# Mutating a minibinder against SlyA

The target is the transcriptional regulator SlyA from Gammaproteobacteria.

Target sequence: MYLKGTLNLTSHAEKRTHQSQTTSENRENTGKRIAAVARQWRTALDGRLKPTGLSQAKWLVLLDIKRQGEGRLQKELAKNLGVEGPTLVRTLDALEAIELVQRRSGITDRRAKTVHLTERAHALVGEVEQSAAHLREEILDGITSNDMEVFLTVLDRMSSNIKNLNQSSAD

Starting binder sequence: SSSISREALLDALRRGGPEAYSEIKSIAFRLFGAAVELRDKADDDDEEARAVIQRLLDEGYFLFDVLFEYRNE

The predicted pose of the binder on its target:
Amino acid sequence: MYLKGTLNLTSHAEKRTHQSQTTSENRENTGKRIAAVARQWRTALDGRLKPTGLSQAKWLVLLDIKRQGEGRLQKELAKNLGVEGPTLVRTLDALEAIELVQRRSGITDRRAKTVHLTERAHALVGEVEQSAAHLREEILDGITSNDMEVFLTVLDRMSSNIKNLNQSSAD
Amino acid sequence: SSSISREALLDALRRGGPEAYSEIKSIAFRLFGAAVELRDKADDDDEEARAVIQRLLDEGYFLFDVLFEYRNE
Repeated sequence: MYLKGTLNLTSHAEKRTHQSQTTSENRENTGKRIAAVARQWRTALDGRLKPTGLSQAKWLVLLDIKRQGEGRLQKELAKNLGVEGPTLVRTLDALEAIELVQRRSGITDRRAKTVHLTERAHALVGEVEQSAAHLREEILDGITSNDMEVFLTVLDRMSSNIKNLNQSSAD
Repeated sequence: SSSISREALLDALRRGGPEAYSEIKSIAFRLFGAAVELRDKADDDDEEARAVIQRLLDEGYFLFDVLFEYRNE
């Protein structure tokens, strides 16, 4: 009786269709999931740093200077943070007013300004970075070194693909 | 003066460990946050407010320096 064969064929086709749909749904949700995790991470860090009274814009500037190094051009800082020049200027003005940052004229081009942490900022920015590092370790808890390596490789590939799209659009 | 000395704070940190560290850090953050809040509200030419802001900044920065010194012992 061929009814057994028909039943098995239908079952196999349904399983393959569900697997294909699940794979397609995972790919469709990738950007949404990345954005959600990034938002959740920033919200958690904001909660940890709330007592300082500093806005996220200010924290991002301080952490970028600490991580990328002092003495970088103001325009490069704006590019790294993805903010407009005038917006960065207002943030830097506020940070200078509370003695966290100072700007200096560039050596090669005196009109180009470089951005530096003040000596007074060192200890505070260290506490901010320590809070960020502690939060990072909590968020990454239970992720193996192998899974982390694969994850970062995938992120690098996505970043490269996006960069290639922007170069094509610039044509 | 009534200020707590650097040595007294370091001694308190050595005796109290993580709990003392957390408390002093919280105070330092609140002093700094108060300076930021007052600066956001005050007129630029208000000399009395500027003096209070500077004092709050100086006290906050002093505590951050003590915490940094302790952590690097």

All structures and binding outcomes here are computed predictions, not measurements.

## The middle of the binder's second helix

What happens when the binder changes phenylalanine 32 to isoleucine, leucine 67 to lysine and phenylalanine 68 to methionine? Phe32 rests against the target's Thr52, Leu54, Leu100 and Leu124, while Leu67 grazes target Glu127 and Phe68 meets target Ala123.

Result: Predicted binding is far weaker, and the starting design remains the parent, the best so far. The mutant has no reliable placement on the target, and no single mutation can be blamed.

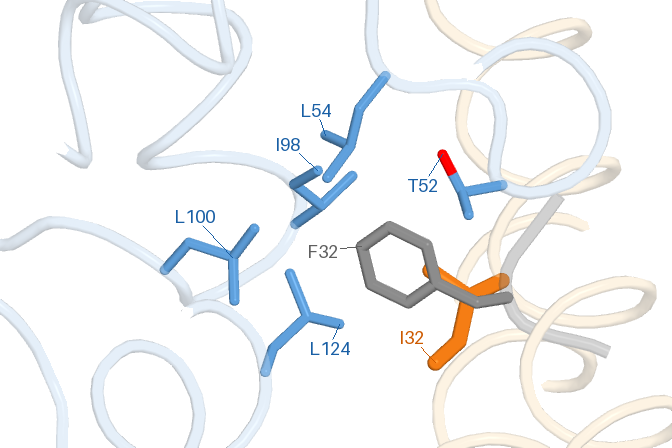
Phenylalanine 32 to isoleucine, with the old side chain gray, the new one orange, and target Thr52, Leu54, Ile98, Leu100 and Leu124 blue. Each close-up shows one of several predicted models, with close polar atoms joined by dashes; the description keeps to bonds found in a majority of the models.

How does the binder fare with phenylalanine 32 to asparagine alone? The ring being replaced lies in that same largely nonpolar patch.

Result: This mutant ranks far lower, with no dependable bound structure. A small polar amide is probably a poor match for leucines, which offer it no side-chain hydrogen bonds.

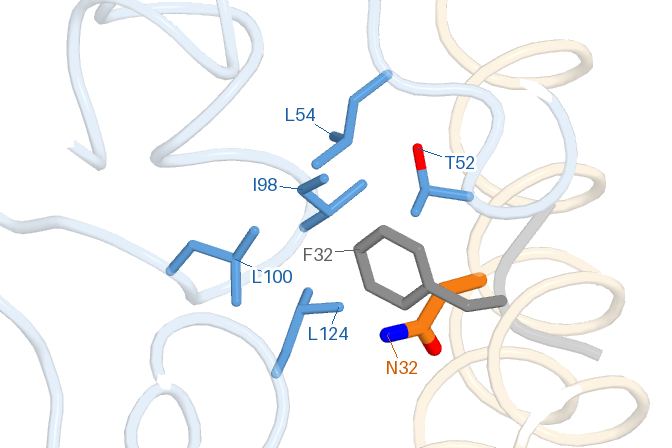
Phenylalanine 32 to asparagine, near target Thr52, Leu54, Ile98, Leu100 and Leu124.

What follows from alanine 28 to glycine? Binder Ala28 lies a helical turn from Phe32 and makes no lasting contact with the target.

Result: Predicted binding is stronger, and this mutant becomes the parent. Gly28 does not engage the target either, so contacts leave the gain unexplained. Losing the methyl group may let neighboring side chains settle differently.

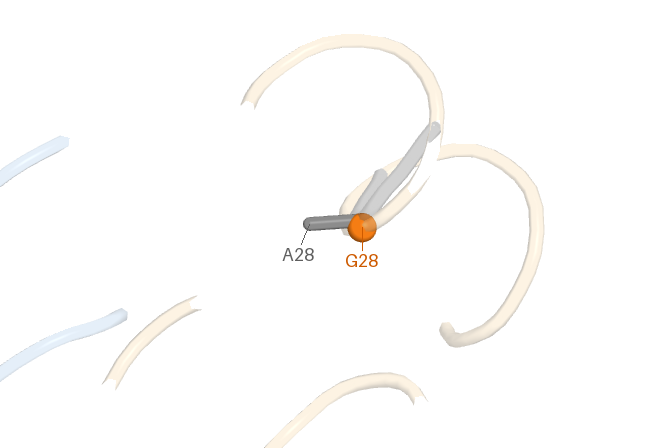
Alanine 28 to glycine, with no target residue close enough to be drawn.

What does arginine 30 to glutamine do? Binder Arg30 only brushes the target's Pro51.

Result: The mutant ranks far below the parent and cannot be placed with confidence. So light a contact hardly explains this, though arginine's reach or charge may matter.

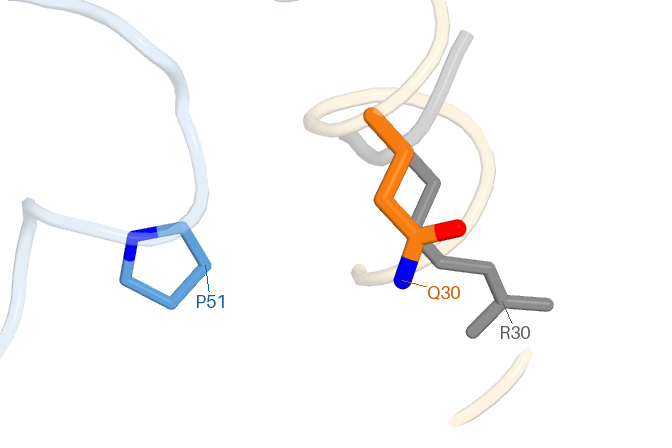
Arginine 30 to glutamine, beside target Pro51.

## The edges of the interface and its nonpolar patch

How does the binder respond to glycine 33 to glutamine, arginine 39 to alanine and arginine 71 to alanine? Gly33 skims the target's Pro51, Thr52 and Gly53. Arg39 lies against target Ala94 and Ala97, and Arg71 forms a salt bridge with target Glu127 and a hydrogen bond with Gln130.

Result: Predicted binding is much weaker, and no convincing complex emerges. Crowding at position 33 or loss of the Arg71 salt bridge could contribute, but their effects cannot be separated.

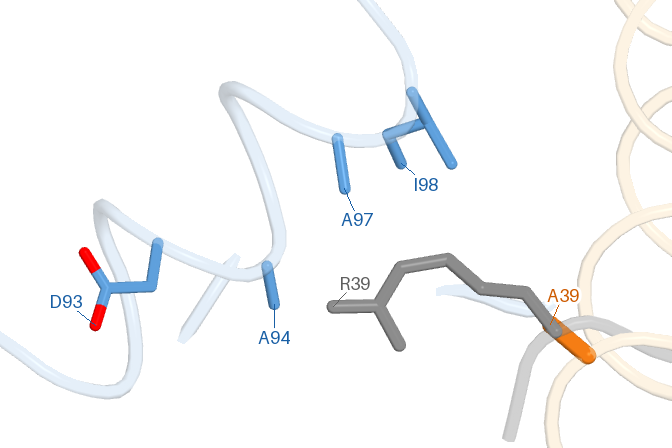
Arginine 39 to alanine, with the mutant laid onto the earlier design's pose, near target Asp93, Ala94, Ala97 and Ile98.

What comes of aspartate 65 to methionine? On the binder's third helix, Asp65 makes glancing contact with target Ala123.

Result: The mutant ranks far lower. Met65 is just as marginal against Ala123. Binder Lys25 gains a hydrogen bond to target Ser131, but binder Arg39 leaves target Ala94, and binder Tyr61 loses a hydrogen bond to the backbone of target Glu99. The longer side chain may shift the fit without finding a surface to cover.

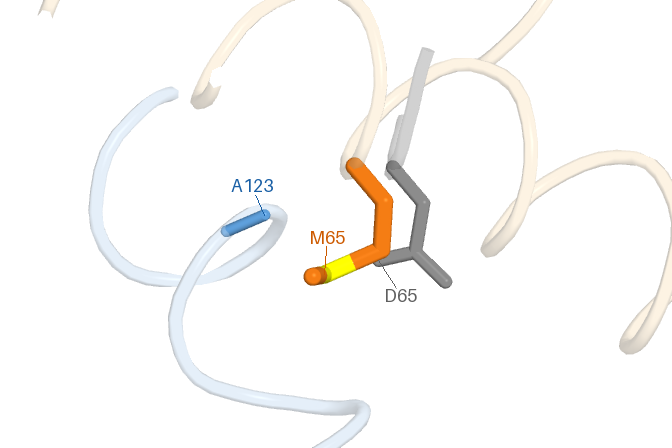
Aspartate 65 to methionine, beside target Ala123.

What about phenylalanine 32 to isoleucine by itself? In the present parent, which carries Gly28, binder Phe32 touches the target's Leu54, Ile98, Leu100 and Leu124.

Result: Predicted binding is stronger, so Ile32 is carried forward. Of those partners it keeps only Leu124. Binder Phe29 also leaves target Pro51, binder Arg39 leaves target Ala94, and binder Tyr61 loses its bond to the target's Glu99 backbone. These losses do not explain the gain, though a compact nonpolar side chain may seat more easily. The earlier mutant with Ile32 differed at binder positions 28, 67 and 68, so context seems to matter.

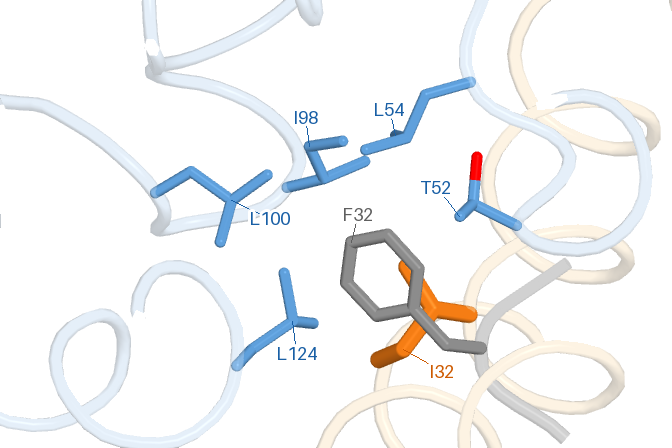
Phenylalanine 32 to isoleucine, near target Thr52, Leu54, Ile98, Leu100 and Leu124.

What is the effect of phenylalanine 29 to threonine, isoleucine 32 to leucine and arginine 39 to methionine in the binder? Phe29 spans the target's Thr52, Leu124, Glu127 and Val128. Ile32 touches target Leu124, and Arg39 touches target Ala97.

Result: This combination ranks far lower and yields no trustworthy pose. Threonine probably cannot cover the surface that the Phe29 ring does, although the other mutations may share responsibility.

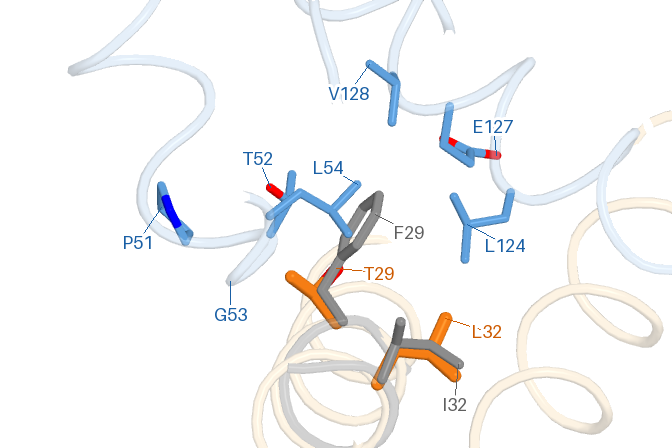
Phenylalanine 29 to threonine and isoleucine 32 to leucine, laid onto the earlier design's pose, near target Pro51, Thr52, Gly53, Leu54, Leu124, Glu127 and Val128.

## Around the target's Glu127, Ala97 and Arg120

How does lysine 25 to glutamine fare? Binder Lys25 leans against the target's Glu127.

Result: Predicted binding is far weaker. Gln25 hydrogen bonds to both the side chain and backbone of Glu127. Binder Phe29 gains target Leu49 and Pro51 but loses Val128, and binder Gly33 forms a backbone hydrogen bond with target Thr52. Meanwhile binder Tyr21 stops resting on target Glu127, and binder Gln54 loses its bond to target Glu99. The interface seems to shift, and in this setting the new bonds may not repay the losses.

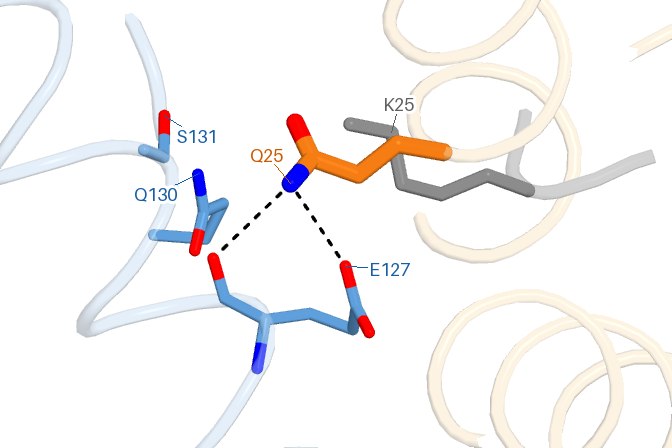
Lysine 25 to glutamine, near target Glu127, Gln130 and Ser131.

What happens with arginine 39 to glutamate, a reversal of charge? Binder Arg39 sits against target Ala97.

Result: Predicted binding is about the same, and the parent keeps Arg39. Glu39 also touches Ala97. The contact probably uses the carbon stem that both side chains share, with little regard for charge.

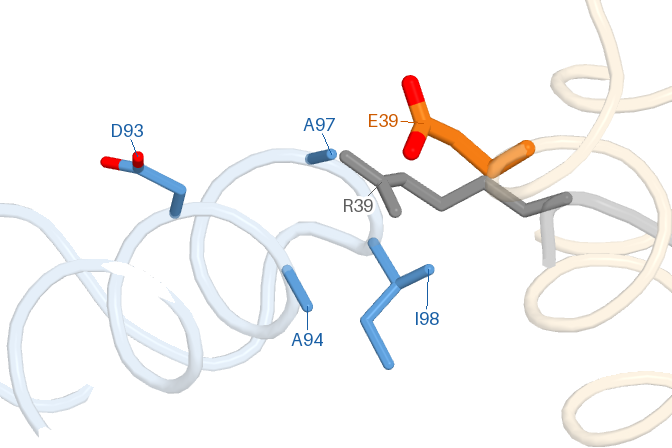
Arginine 39 to glutamate, near target Asp93, Ala94, Ala97 and Ile98.

What does aspartate 58 to tryptophan bring? Binder Asp58 forms a salt bridge with the target's Arg120, while lying near the similarly charged target Glu99.

Result: The mutant falls far below the parent, and its position on the target is uncertain. Any relief from repulsion is probably outweighed by losing the salt bridge and having to fit a bulky ring.

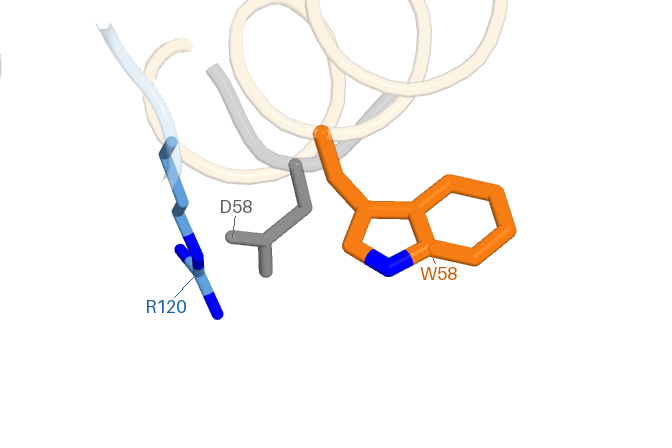
Aspartate 58 to tryptophan, beside target Arg120.

How does the binder do with tyrosine 21 to glutamate, arginine 39 to histidine and leucine 67 to methionine? Tyr21 lies against target Glu127 and hydrogen bonds to it. Arg39 touches target Ala97, and Leu67 grazes Glu127.

Result: Much weaker binding is predicted. Glu21 keeps no regular target contact, His39 touches Ala94 and Ala97, and Met67 still only grazes Glu127. Binder Val36 gains target Leu54 and Lys58, and binder Asp40 pairs with that lysine. However, binder Ile32 leaves target Leu124, and binder Asp58 parts from target Arg120 and Glu99. Repulsion between Glu21 and Glu127 is a plausible cause, though it is not isolated here.

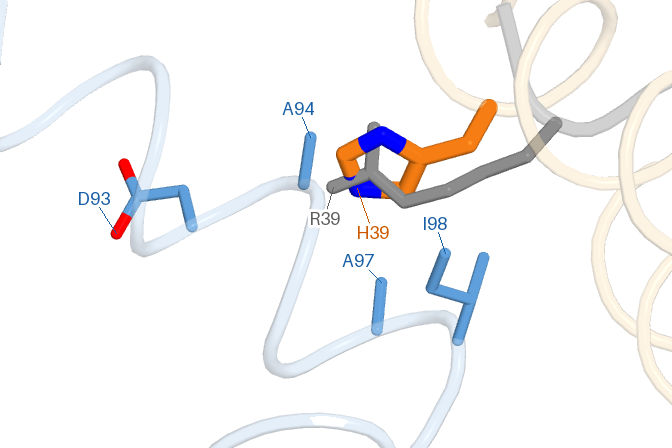
Arginine 39 to histidine, near target Asp93, Ala94, Ala97 and Ile98.

## Around the target's Ile98

What follows from valine 36 to glutamate, glutamine 54 to glutamate and arginine 71 to alanine in the binder? Val36 rests on target Ile98, Gln54 hydrogen bonds to target Glu99, and Arg71 forms a salt bridge with target Glu127.

Result: The mutant ranks far lower, with no credible docking. Each mutation could hurt: Glu36 brings charge to a nonpolar contact, Glu54 faces another acid, and Ala71 cannot make the salt bridge.

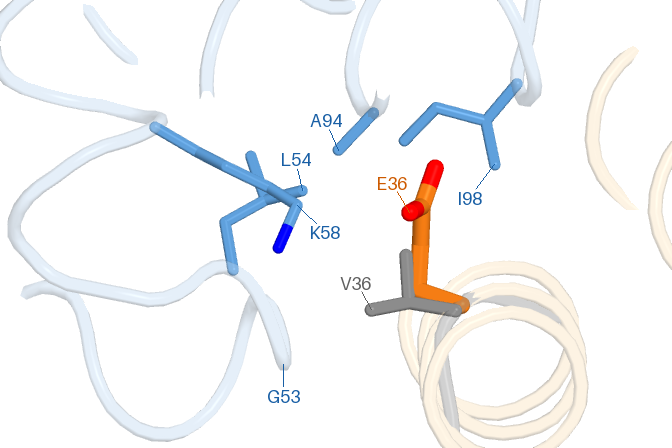
Valine 36 to glutamate, laid onto the earlier design's pose, near target Gly53, Leu54, Lys58, Ala94 and Ile98.

What about leucine 57 to glutamate? Binder Leu57 also nestles against the target's Ile98.

Result: Predicted binding is far weaker, and the complex has no reliable arrangement. Burying a carboxylate against isoleucine is likely costly, and nearby target Glu99 may repel it.

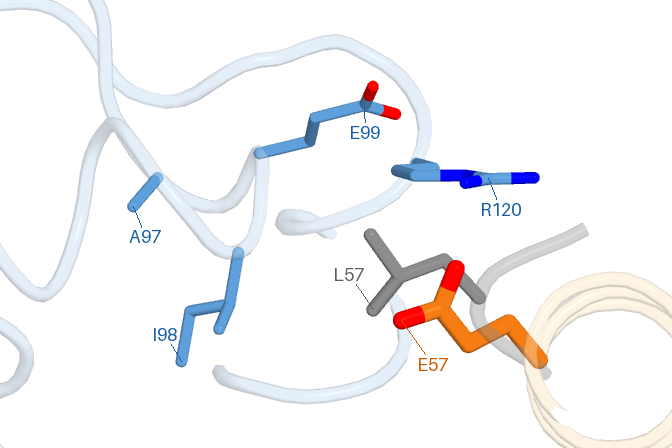
Leucine 57 to glutamate, near target Ala97, Ile98, Glu99 and Arg120.

## The binder's third helix and its neighbors

What happens when the binder changes serine 2 to proline, tyrosine 61 to phenylalanine and phenylalanine 64 to tyrosine? Ser2 sits in a loop without lasting target contact. Tyr61 hydrogen bonds to the backbone of target Ile98 and touches Leu100, Arg120 and Leu124. Phe64 covers target Ala123, Leu124 and Glu127.

Result: This mutant ranks far lower and has no dependable pose. A hydroxyl added at position 64 may fit poorly against the target's helix, but the cause cannot be singled out.

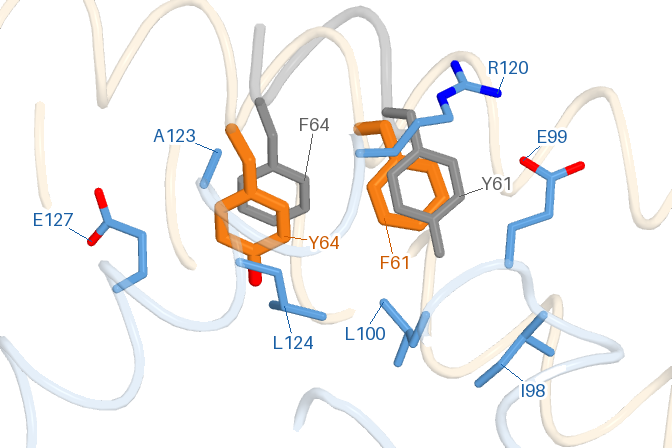
Tyrosine 61 to phenylalanine and phenylalanine 64 to tyrosine, near target Ile98, Glu99, Leu100, Arg120, Ala123, Leu124 and Glu127.

What comes of lysine 25 to glutamine, aspartate 40 to glutamate and tyrosine 61 to phenylalanine in the binder? Lys25 leans on target Glu127, and Asp40 has no regular target partner. Tyr61 bonds to the target's Ile98 backbone and touches Leu100, Arg120 and Leu124.

Result: Predicted binding is stronger, and all three mutations pass into the new parent. Gln25 hydrogen bonds to the side chain and backbone of Glu127 and touches target Ser131. Glu40 forms a salt bridge with target Lys58, probably helped by its extra length. Phe61 gives up the hydrogen bond and lies against target Arg120, Ala123 and Leu124.

Elsewhere, binder Phe29, Arg39 and Leu67 gain contact with target Pro51, Ile98 and Glu127, respectively. Binder Tyr21 no longer rests on Glu127, and binder Ile32 leaves Leu124. Since Gln25 alone ranks far lower, its effect seems to depend on its companions, and the credit belongs to the combination.

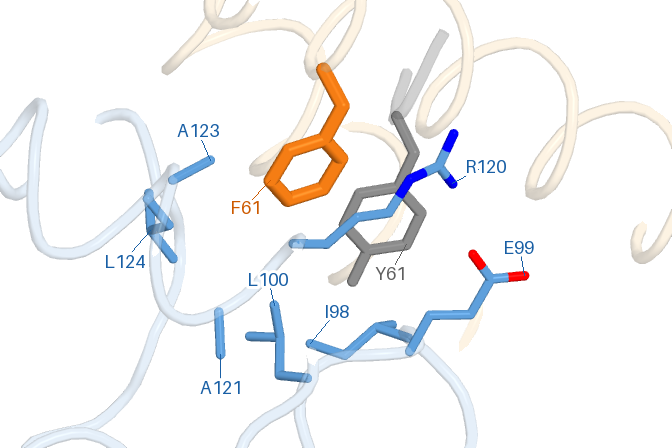
Tyrosine 61 to phenylalanine, near target Ile98, Glu99, Leu100, Arg120, Ala121, Ala123 and Leu124.

What does glycine 60 to alanine do? Binder Gly60 has no persistent contact with the target.

Result: The mutant ranks far below the parent. Ala60 makes no lasting contact either. Binder Ile32 gains target Thr52 and binder Phe61 gains target Leu100, but binder Phe29 leaves target Val128, the salt bridge from binder Glu40 to target Lys58 breaks, and binder Asp58 draws away from target Glu99. The added methyl group may act indirectly, nudging the binder's helices.

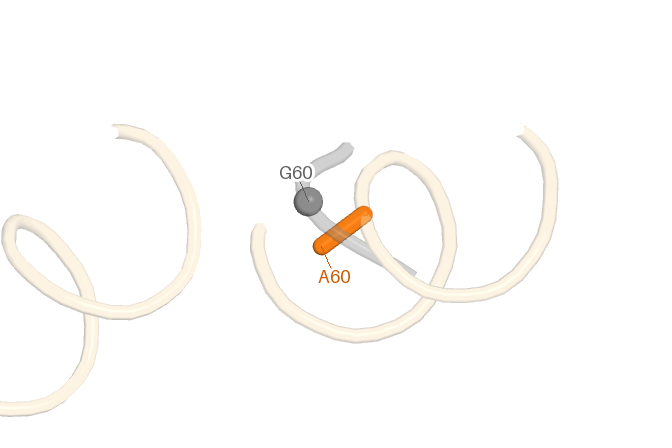
Glycine 60 to alanine, with no target residue close enough to be drawn.

## What SlyA wants from a binder

The best design carries Gln25, Gly28, Ile32, Glu40 and Phe61. It ranks far higher than the starting design, and its interface is predicted with confidence.

Final binder sequence: SSSISREALLDALRRGGPEAYSEIQSIGFRLIGAAVELREKADDDDEEARAVIQRLLDEGFFLFDVLFEYRNE

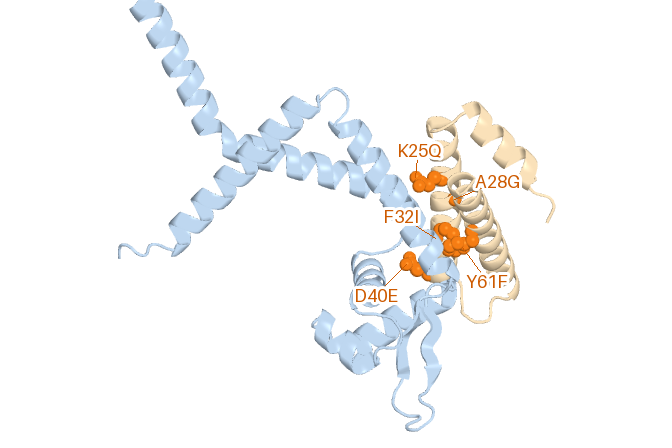
The whole final complex, with the target pale blue, the binder pale orange, and side chains that differ from the start as orange spheres.

The predictions favor a nonpolar center. Binder Phe29 covers target Pro51, Thr52, Leu124, Glu127 and Val128, while binder Phe61 and Phe64 lie along the target helix from Arg120 to Glu127. Binder Val36 and Leu57 supply aliphatic side chains for target Ile98. At binder position 32, isoleucine is favored over phenylalanine alongside Gly28, although it ends with no steady target contact.

Around that center, the predictions favor complementary polar groups. Target Glu127 receives hydrogen bonds from binder Tyr21 and Gln25 and a salt bridge from binder Arg71, with Gln25 favored only together with Glu40 and Phe61. Binder Asp58 pairs with target Arg120, binder Glu40 with target Lys58, and binder Gln54 with target Glu99. Binder position 39 accepts either arginine or glutamate.

The predictions disfavor asparagine at binder position 32, glutamate at 57, tryptophan at 58 and methionine at 65. They also favor keeping binder Arg30 and the glycines at 28 and 60, where light or absent contact does not make a residue safe to change.